# Designing a minibinder against a pRiA4b Orf3-like protein

A tyrosine on a surface loop, with two aspartates close behind it in the sequence, is the landmark of this binding site. It belongs to the target, a plasmid pRiA4b Orf3-like domain-containing protein from Schleiferilactobacillus harbinensis.

Target sequence: MSKEKQYLQLKIQLQHEKPAVWRRVIVPDTMHLDQLHVVIQVVFAWDNSHIDQFWNTQSRDFLYVPYIDDDLPADQALTSKTMVWSALESGNLIYDFDFESELDQRIHLEKIVNADALTGQPAPRCIAGRGTNPYGDQEFDLDQINDRLKAAFLTENTVAQDCDLTEGNGYW

Starting minibinder, 84 residues: RRSRENLTETHRSREKTKAQLRKEVEEAIGGEPSPKLEAFMVFEFSKLFHVPDLEERQKLAKEVKKNILAFYEILKAEEEAARQ

Modelled complex:
Amino acid sequence: MSKEKQYLQLKIQLQHEKPAVWRRVIVPDTMHLDQLHVVIQVVFAWDNSHIDQFWNTQSRDFLYVPYIDDDLPADQALTSKTMVWSALESGNLIYDFDFESELDQRIHLEKIVNADALTGQPAPRCIAGRGTNPYGDQEFDLDQINDRLKAAFLTENTVAQDCDLTEGNGYW
Amino acid sequence: RRSRENLTETHRSREKTKAQLRKEVEEAIGGEPSPKLEAFMVFEFSKLFHVPDLEERQKLAKEVKKNILAFYEILKAEEEAARQ
């Protein structure tokens, strides 16, 4: 029936950077991979200009992809229909969004937490990190990252059900 | 990774839609988006990922643009209020 809200504590680390560049985030256990893609883009200050994919390190030939036109191949699943929790069940995920640069990231489920880990702030939330985005001069700033996450997920926090986008509600 | 070659045409079409939409937003606001607006755009652009039909994607892109510009106005108003 109803269940207590649970959250995933994830560590997201660029695989090819020394010293290590990483972010630690808390996301809802109901989050799908397409929204985790948004979290990753925001916490590293990227602009979502490329197409992404994920795969699990224990199932290297199985891909999580953002779209497919017709039949879904037996070795693929849609990111919009795949929960982060399910994709991490047997190993780590690799995230790749610019196939020509070496920006792959390893995603590790550290633990399952409750709302206390959010310290009264909305999810998704960044709780720690280290290192500068390798394609920018932006230093790690936890408050700025969380302001951006709050902005990125603003529409998830509105009363969209009351608004029904077909009516064009004006409470913006 | 071999599916990447199979999706090249639709892949490029989606990237073109996002690039055009970004250009239109930059023209409408007269510059580069602020960090908060950029983060909101990252979320709004992801809505276009799963729409394979070009006509439907272009229609959705118009809605996405309206949402982005509406948030831009909210951010401007907040910045002006914070200067008091």
């Amino acid at each position: 029936m109803s269940k207590e809200k649970q959250y995933l504590q994830l560590k997201i680390q660029l695989q090819h950077e020394k010293p290590a560049v990483w972010r630690r985030v808390i996301v809802p256990d109901t989050m799908h991979l397409d929204q985790l893609h948004v979290v990753i883009q925001v916490v590293f200050a990227w602009d979502n200009s490329h197409i992404d994919q994920f795969w699990n390190t224990q199932s290297r030939d199985f891909l999580y992809v953002p779209y497919i036109d017709d039949d879904l191949p037996a070795d693929q699943a849609l990111t919009s229909k795949t929960m982060v929790w399910s994709a991490l069940e047997s190993g780590n995920l690799i995230y790749d969004f610019d196939f020509e640069s070496e920006l792959d990231q390893r995603i590790h489920l550290e633990k399952i937490v409750n709302a206390d880990a959010l310290t009264g702030q909305p999810a998704p939330r960044c709780i720690a990190g280290r290192g500068t985005n390798p394609y920018g001069d932006q230093e790690f700033d936890l408050d700025q990252i969380n302001d951006r996450l709050k902005a990125a997920f603003l529409t998830e926090n509105t009363v969209a059900q009351d608004c029904d986008l077909t009516e064009g509600n004006g409470y913006w | 990774r071999r599916s990447r070659e199979n999706l090249t045409e639709t892949h490029r079409s989606r990237e073109k839609t996002k690039a055009q939409l970004r250009k239109e937003v930059e023209e409408a606001i007269g510059g580069e988006p602020s960090p908060k607006l950029e983060a909101f755009m990252v979320f709004e652009f992801s809505k276009l990922f799963h729409v394979p039909d070009l006509e439907e994607r272009q229609k959705l892109a118009k809605e996405v643009k309206k949402n982005i510009l509406a948030f831009y106005e909210i951010l401007k108003a907040e910045e002006e209020a914070a200067r008091q």

All structures here are computed, so every effect on binding is a prediction rather than a measurement.

At the start, the binder's opening loop and first helix lie along target loops that include that tyrosine, Y67, as well as N48, I51, D69 and F99. The binder's second helix rests against target helices around V38 and R148, and its third helix reaches target A151 and L154. Each mutant is made from, and compared with, the best design so far, called the working design.

Mutant 1. Problem: What happens when K36V puts a short, branched side chain in the binder's second helix? Solution: Computed binding stays about level, and the working design keeps K36. The lysine rests against target D147, whereas valine only grazes target D147 and A151. That lysine contact appears to contribute little.

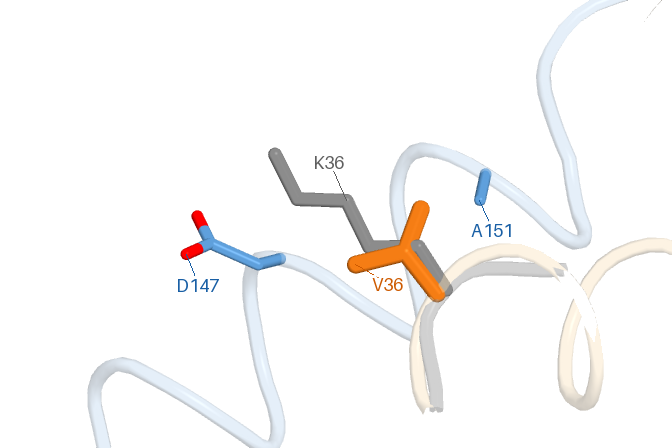
K36V beside target D147 and A151, with the old side chain in gray, the new one in orange and target residues in blue. In every panel, a dashed line is a polar contact in that particular model; the text counts only contacts that most of the models share.

Mutant 2. Problem: How does the binder's second helix take V42I, which adds one carbon? Solution: The change is predicted to be tolerated, with no gain, and valine stays. Valine nestles among target V38, Q41, V42, D47 and N48, with a backbone hydrogen bond to N48. With isoleucine the binder shifts, and this position keeps only its packing against target V38, Q41 and N48. New contacts from binder F49 and H50 may offset the loss.

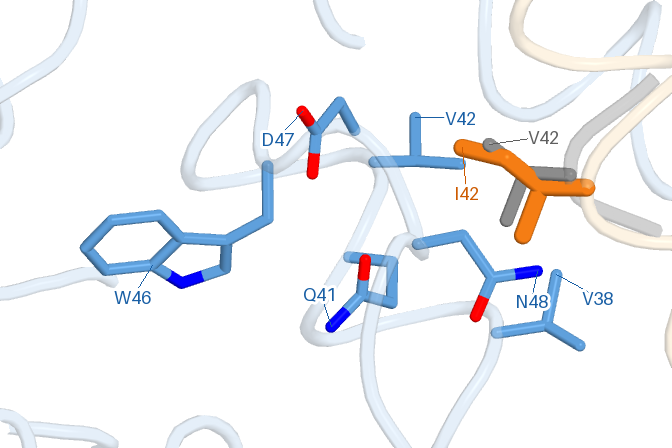
V42I among target V38, Q41, V42, W46, D47 and N48.

Mutant 3. Problem: What follows when R14I replaces a charge with a hydrophobic group in the binder's first helix? Solution: Computed binding goes up, and R14I enters the working design. Arginine lies against target Y67 and forms a salt bridge with target D69; isoleucine keeps only the tyrosine contact. Binder H50 and P52 also gain contacts with target P66 and Y67, respectively. Nonpolar packing around this loop may be worth more than a salt bridge, for which water competes.

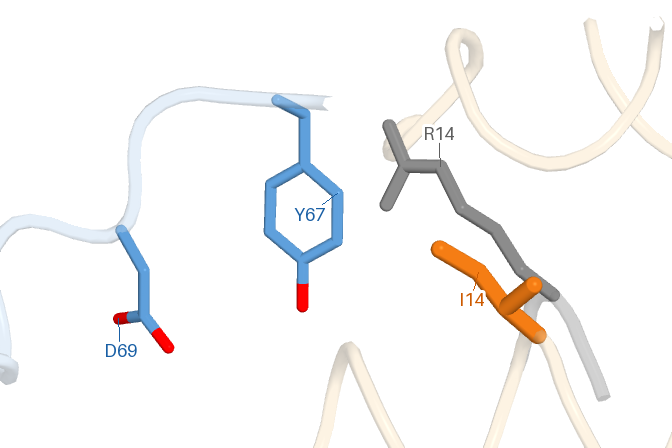
R14I with target Y67 and D69.

Mutant 4. Problem: Does E15T, a shorter, neutral side chain in the binder's first helix, make a difference? Solution: Predicted binding hardly moves, so E15 remains. Glutamate leans on target H50, while threonine merely brushes target S49. The glutamate's packing seems dispensable.

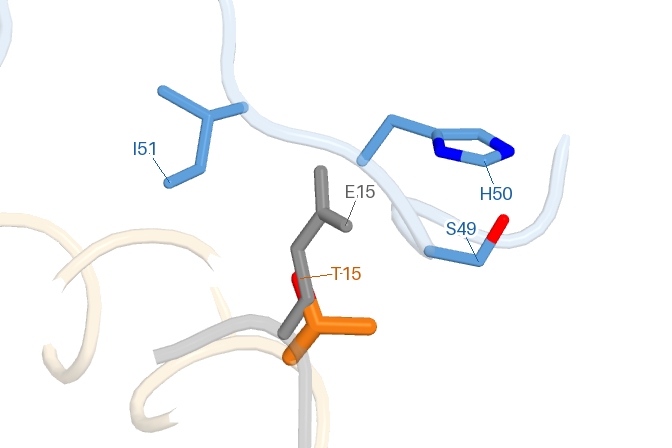
E15T near target S49, H50 and I51.

Mutant 5. Problem: What does R2H do in the binder's opening loop? Solution: It is predicted to be tolerated, and the working design is unchanged. Arginine only skims target Q53 and L72, whereas histidine settles against target W55. The new ring contact brings no evident benefit, perhaps because a chain end tends to be mobile.

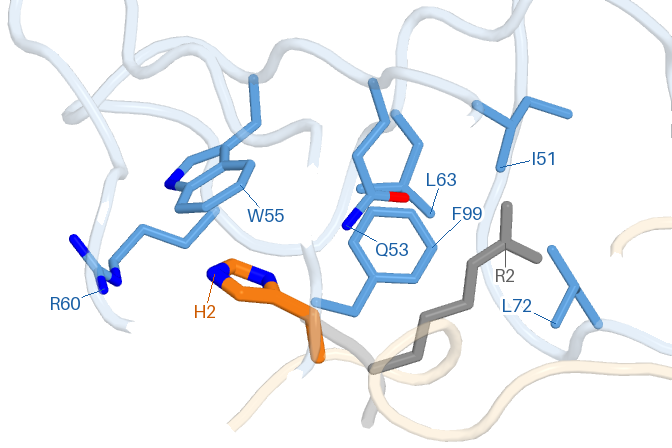
R2H with target residues including Q53, W55 and L72.

Mutant 6. Problem: How does the design fare with H11E, an acidic side chain in the binder's first helix? Solution: The change is predicted to be advantageous and is carried forward with R14I. Histidine touches target I51, Y67 and D69 and hydrogen-bonds to Y67. Glutamate keeps just the I51 contact in this model, so its own contacts do not explain the gain. The benefit may arise elsewhere: binder R4 gains a salt bridge with target D98, and binder E15 a hydrogen bond to the backbone of target I51.

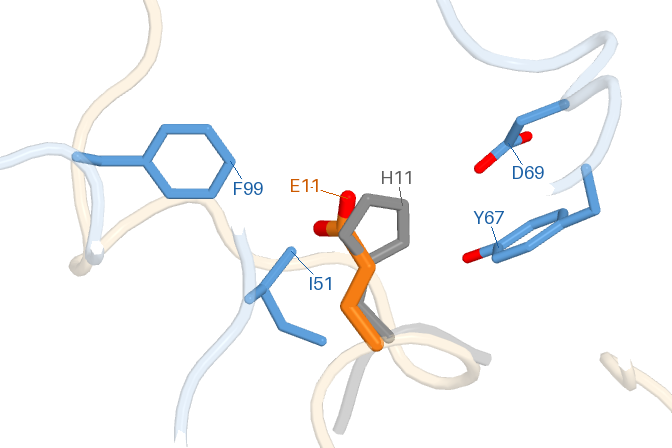
H11E among target I51, Y67, D69 and F99.

Mutant 7. Problem: What comes of F49S, which exchanges an aromatic ring for a small polar group in the binder's second helix? Solution: Computed binding goes up, and the working design becomes R14I + H11E + F49S. Phenylalanine contacts target I51, D52 and P66, and serine keeps only P66. Farther away, binder R2 gains a hydrogen bond to target Q53 and binder T8 one to target D69, while binder E15 loses both its contacts with target I51 and its closeness to the like-charged target D98. Removing the ring may let the binder sit more comfortably along these loops.

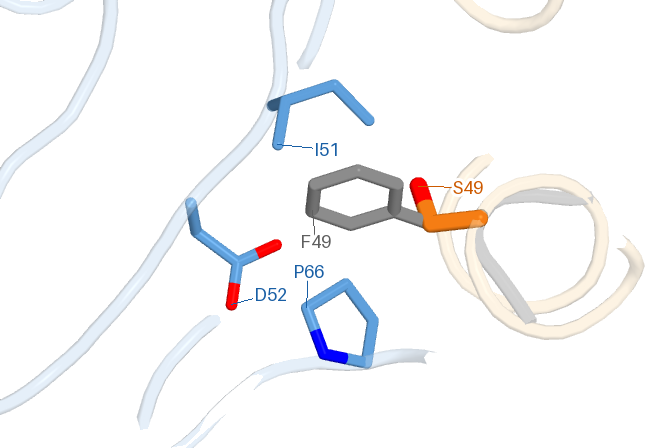
F49S beside target I51, D52 and P66.

Mutant 8. Problem: Does moving a side-chain branch, with I14L in the binder's first helix, matter? Solution: Computed binding holds steady, and I14 stays. Isoleucine now touches both target I51 and Y67, while leucine touches only I51. Either nonpolar shape seems to serve, suggesting that direct contact with the tyrosine is not required from this position.

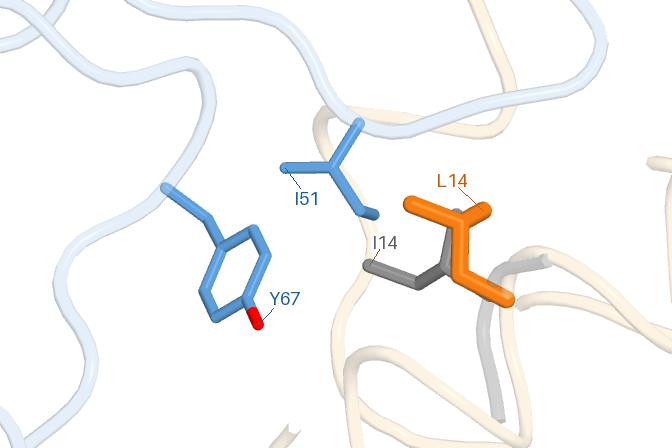
I14L with target I51 and Y67.

Mutant 9. Problem: What if E15Q turns an acid into an amide in the binder's first helix? Solution: The swap is predicted to be tolerated but is not adopted. Both side chains lie against target H50. Glutamate hydrogen-bonds to that histidine, and glutamine to the backbone of target I51, in what looks like an even trade.

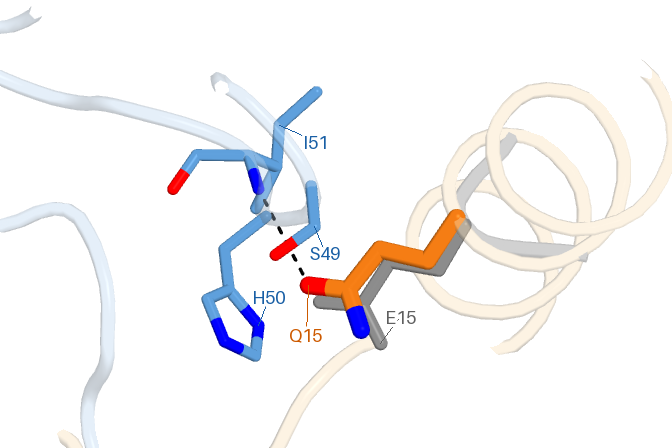
E15Q near target S49, H50 and I51.

Mutant 10. Problem: How does R1Q, at the very beginning of the binder, play out? Solution: Predicted binding is essentially unchanged, and R1 is retained. Arginine forms a salt bridge with target D104, while glutamine finds no lasting partner. An ion pair at the tip of a chain may be too fleeting to add much.

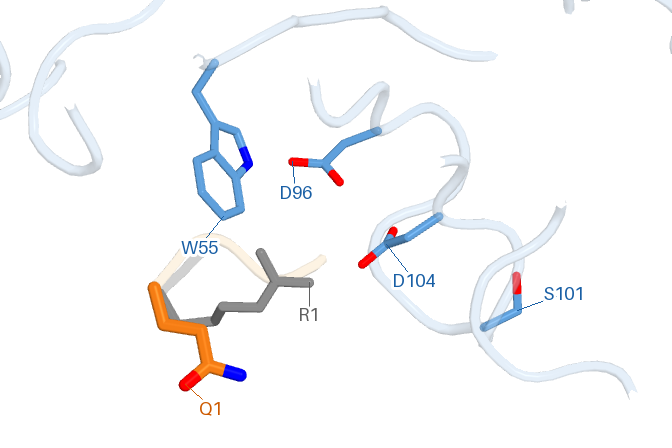
R1Q with target W55, D96, S101 and D104.

Mutant 11. Problem: What is the effect of F71L, a smaller hydrophobic residue in the binder's third helix? Solution: It is predicted to be tolerated, leaving the working design as it is. The ring spans target A151 and L154, but leucine reaches only L154. Binder A39 and F43 pick up contacts with target A152 and F153, respectively, which may compensate.

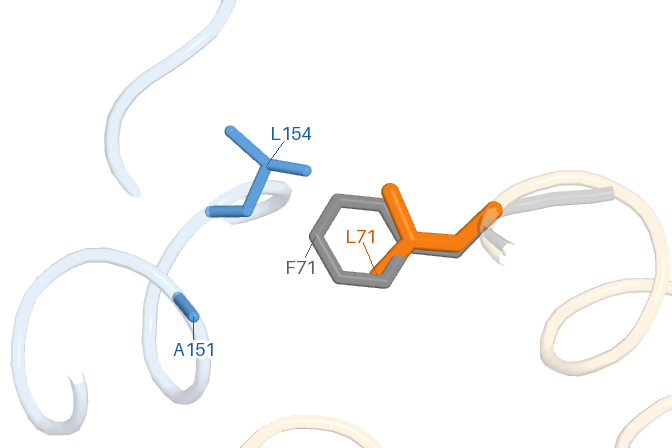
F71L beside target A151 and L154.

Mutant 12. Problem: What happens when R2A trims a side chain in the binder's opening loop to a methyl group? Solution: Computed binding is about the same, so R2 stays. Arginine now hydrogen-bonds to target Q53 and rests on target L72 and F99, whereas alanine sits by target W55 and R60. Binder R4 takes over the vacated contacts and gives up its salt bridge with target D98. The loop appears able to rearrange at little cost.

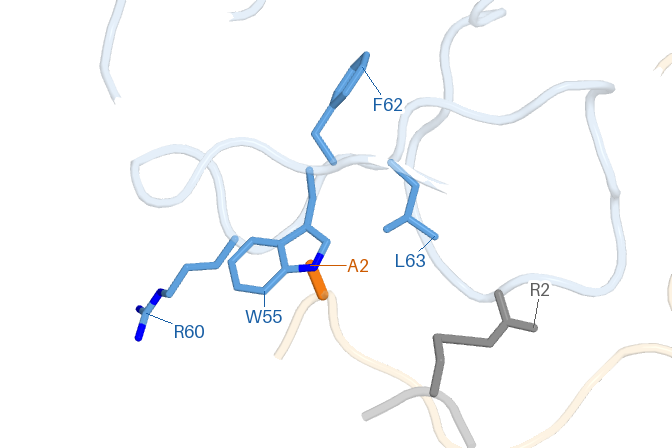
R2A with target W55, R60, F62 and L63, the old binder being overlaid on the new pose.

Mutant 13. Problem: How does the design respond to K18E, a charge reversal in the binder's first helix? Solution: Computed binding goes down, and the working design keeps K18. Lysine hydrogen-bonds to the backbone of target N48 and H50 and to the N48 side chain, while lying against target S49. Glutamate makes only glancing contact with target S49 and H50. The likely reason is that lysine can donate hydrogen bonds to carbonyl oxygens, which a carboxylate cannot do. Binder R2 and T8 lose contacts as well.

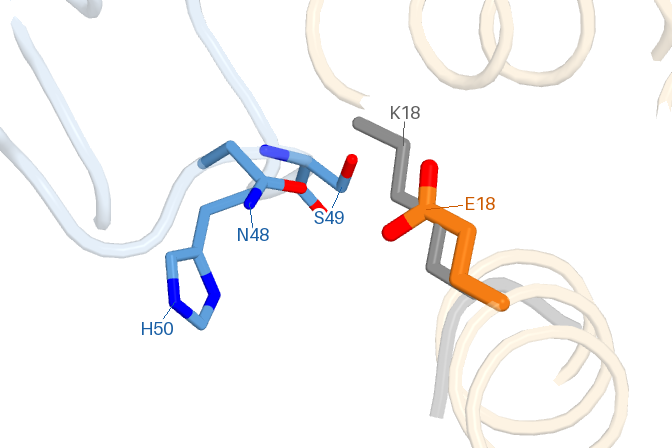
K18E with target N48, S49 and H50.

Mutant 14. Problem: What does P35Y, a large aromatic residue early in the binder's second helix, do? Solution: The change is predicted to be tolerated, without advantage, and P35 remains. Proline touches target R148. Tyrosine keeps that contact, adds target Q144 and D147, and hydrogen-bonds to D147. The contacts alone do not explain why this wider reach brings no gain.

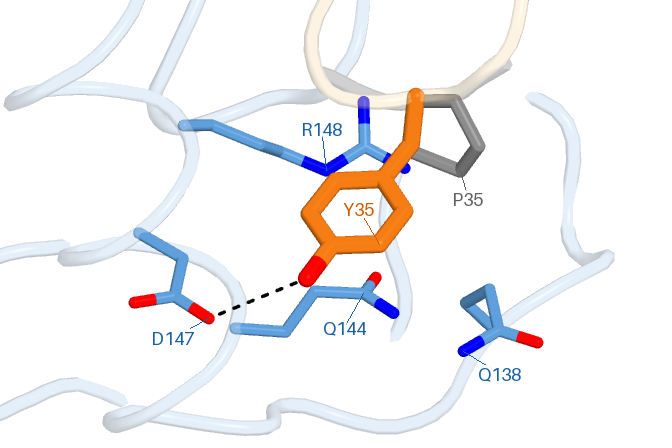
P35Y near target Q138, Q144, D147 and R148.

Mutant 15. Problem: Does a short amide in the binder's first helix, E15N, alter the picture? Solution: Computed binding stays level, and E15 is kept. Like glutamine, asparagine stays against target H50 and exchanges the hydrogen bond to it for one to the backbone of target I51. Together with the threonine result, this suggests that the position needs neither a negative charge nor a precise length.

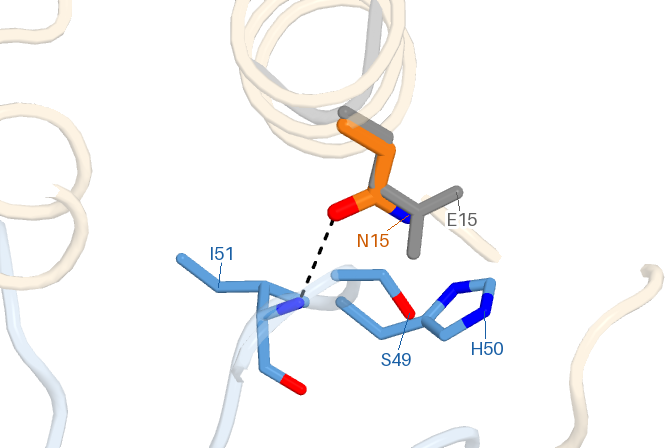
E15N beside target S49, H50 and I51.

Mutant 16. Problem: What results from E38K, a charge reversal in the binder's second helix? Solution: There is little change in predicted binding, and E38 stays. Glutamate sits against the like-charged target D47, so lysine might seem a natural partner, yet it makes no stable target contact. Binder R4 also loses its salt bridge with target D98. Any relief from repulsion is apparently small or offset.

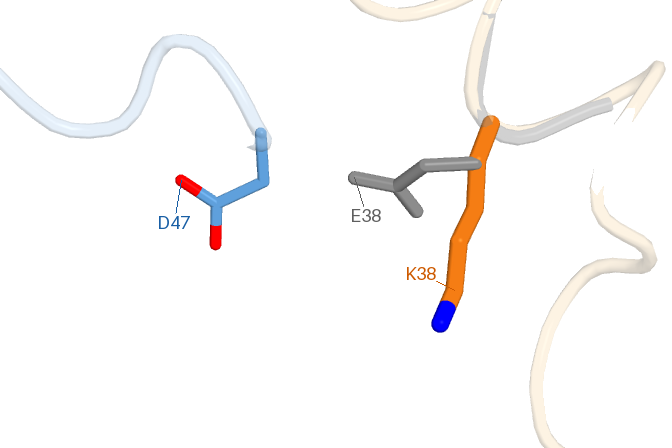
E38K with target D47.

Mutant 17. Problem: How does R22M, a long uncharged side chain in the binder's first helix, compare? Solution: It is predicted to be tolerated and is not carried forward. Arginine lies against target D47 and hydrogen-bonds to its backbone, while methionine scarcely reaches it. Binder E38 is also no longer close to that aspartate, so reduced repulsion may balance the lost bond.

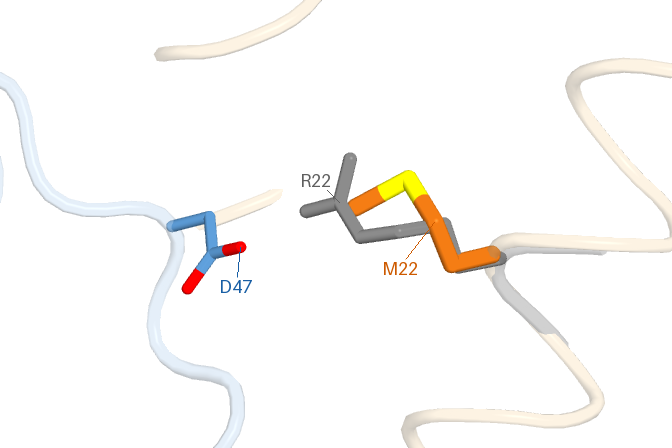
R22M with target D47.

The best design overall is R14I + H11E + F49S. Its computed binding is far better than that of the start, and its interface is predicted with confidence.

Final sequence: RRSRENLTETERSIEKTKAQLRKEVEEAIGGEPSPKLEAFMVFEFSKLSHVPDLEERQKLAKEVKKNILAFYEILKAEEEAARQ

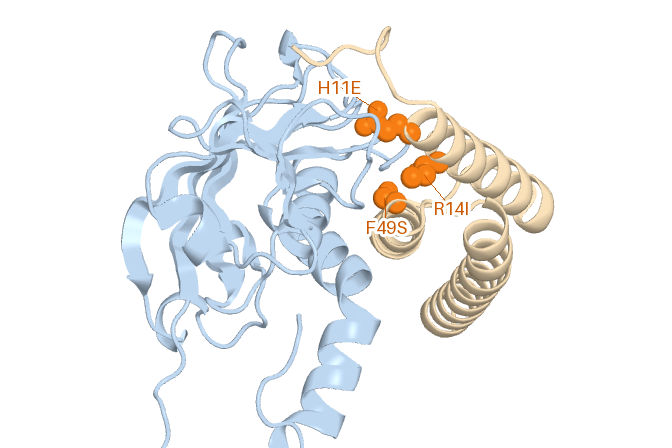
The final complex, with the target in pale blue, the binder in pale orange and the side chains changed by R14I + H11E + F49S as orange spheres.

What, then, does this target want from a binder? In the binder's first helix, the predictions favor a hydrogen-bond donor, K18, facing the target loop from N48 to H50, and a nonpolar isoleucine or leucine at position 14, near target I51 and Y67. They prefer glutamate to histidine at binder position 11. In the final model, that glutamate touches target I51 and Y67 but also lies near the like-charged D69, so the reason remains uncertain.

In the binder's second helix, the predictions favor a small serine over phenylalanine at position 49, beside target P66. Binder A39, V42 and F43, with F71 from the third helix, present a hydrophobic face to the target's helices. Isoleucine at binder position 42 and leucine at 71 are predicted to be tolerated, while the roles of A39 and F43 rest on modeled contacts alone.

Binder positions 1, 2, 15, 22, 35, 36 and 38 accept the changes tried with little predicted effect, so an added contact there need not mean better computed binding. The choices the predictions disfavor in the binder are glutamate at 18, arginine at 14, histidine at 11 and the bulky phenylalanine at 49.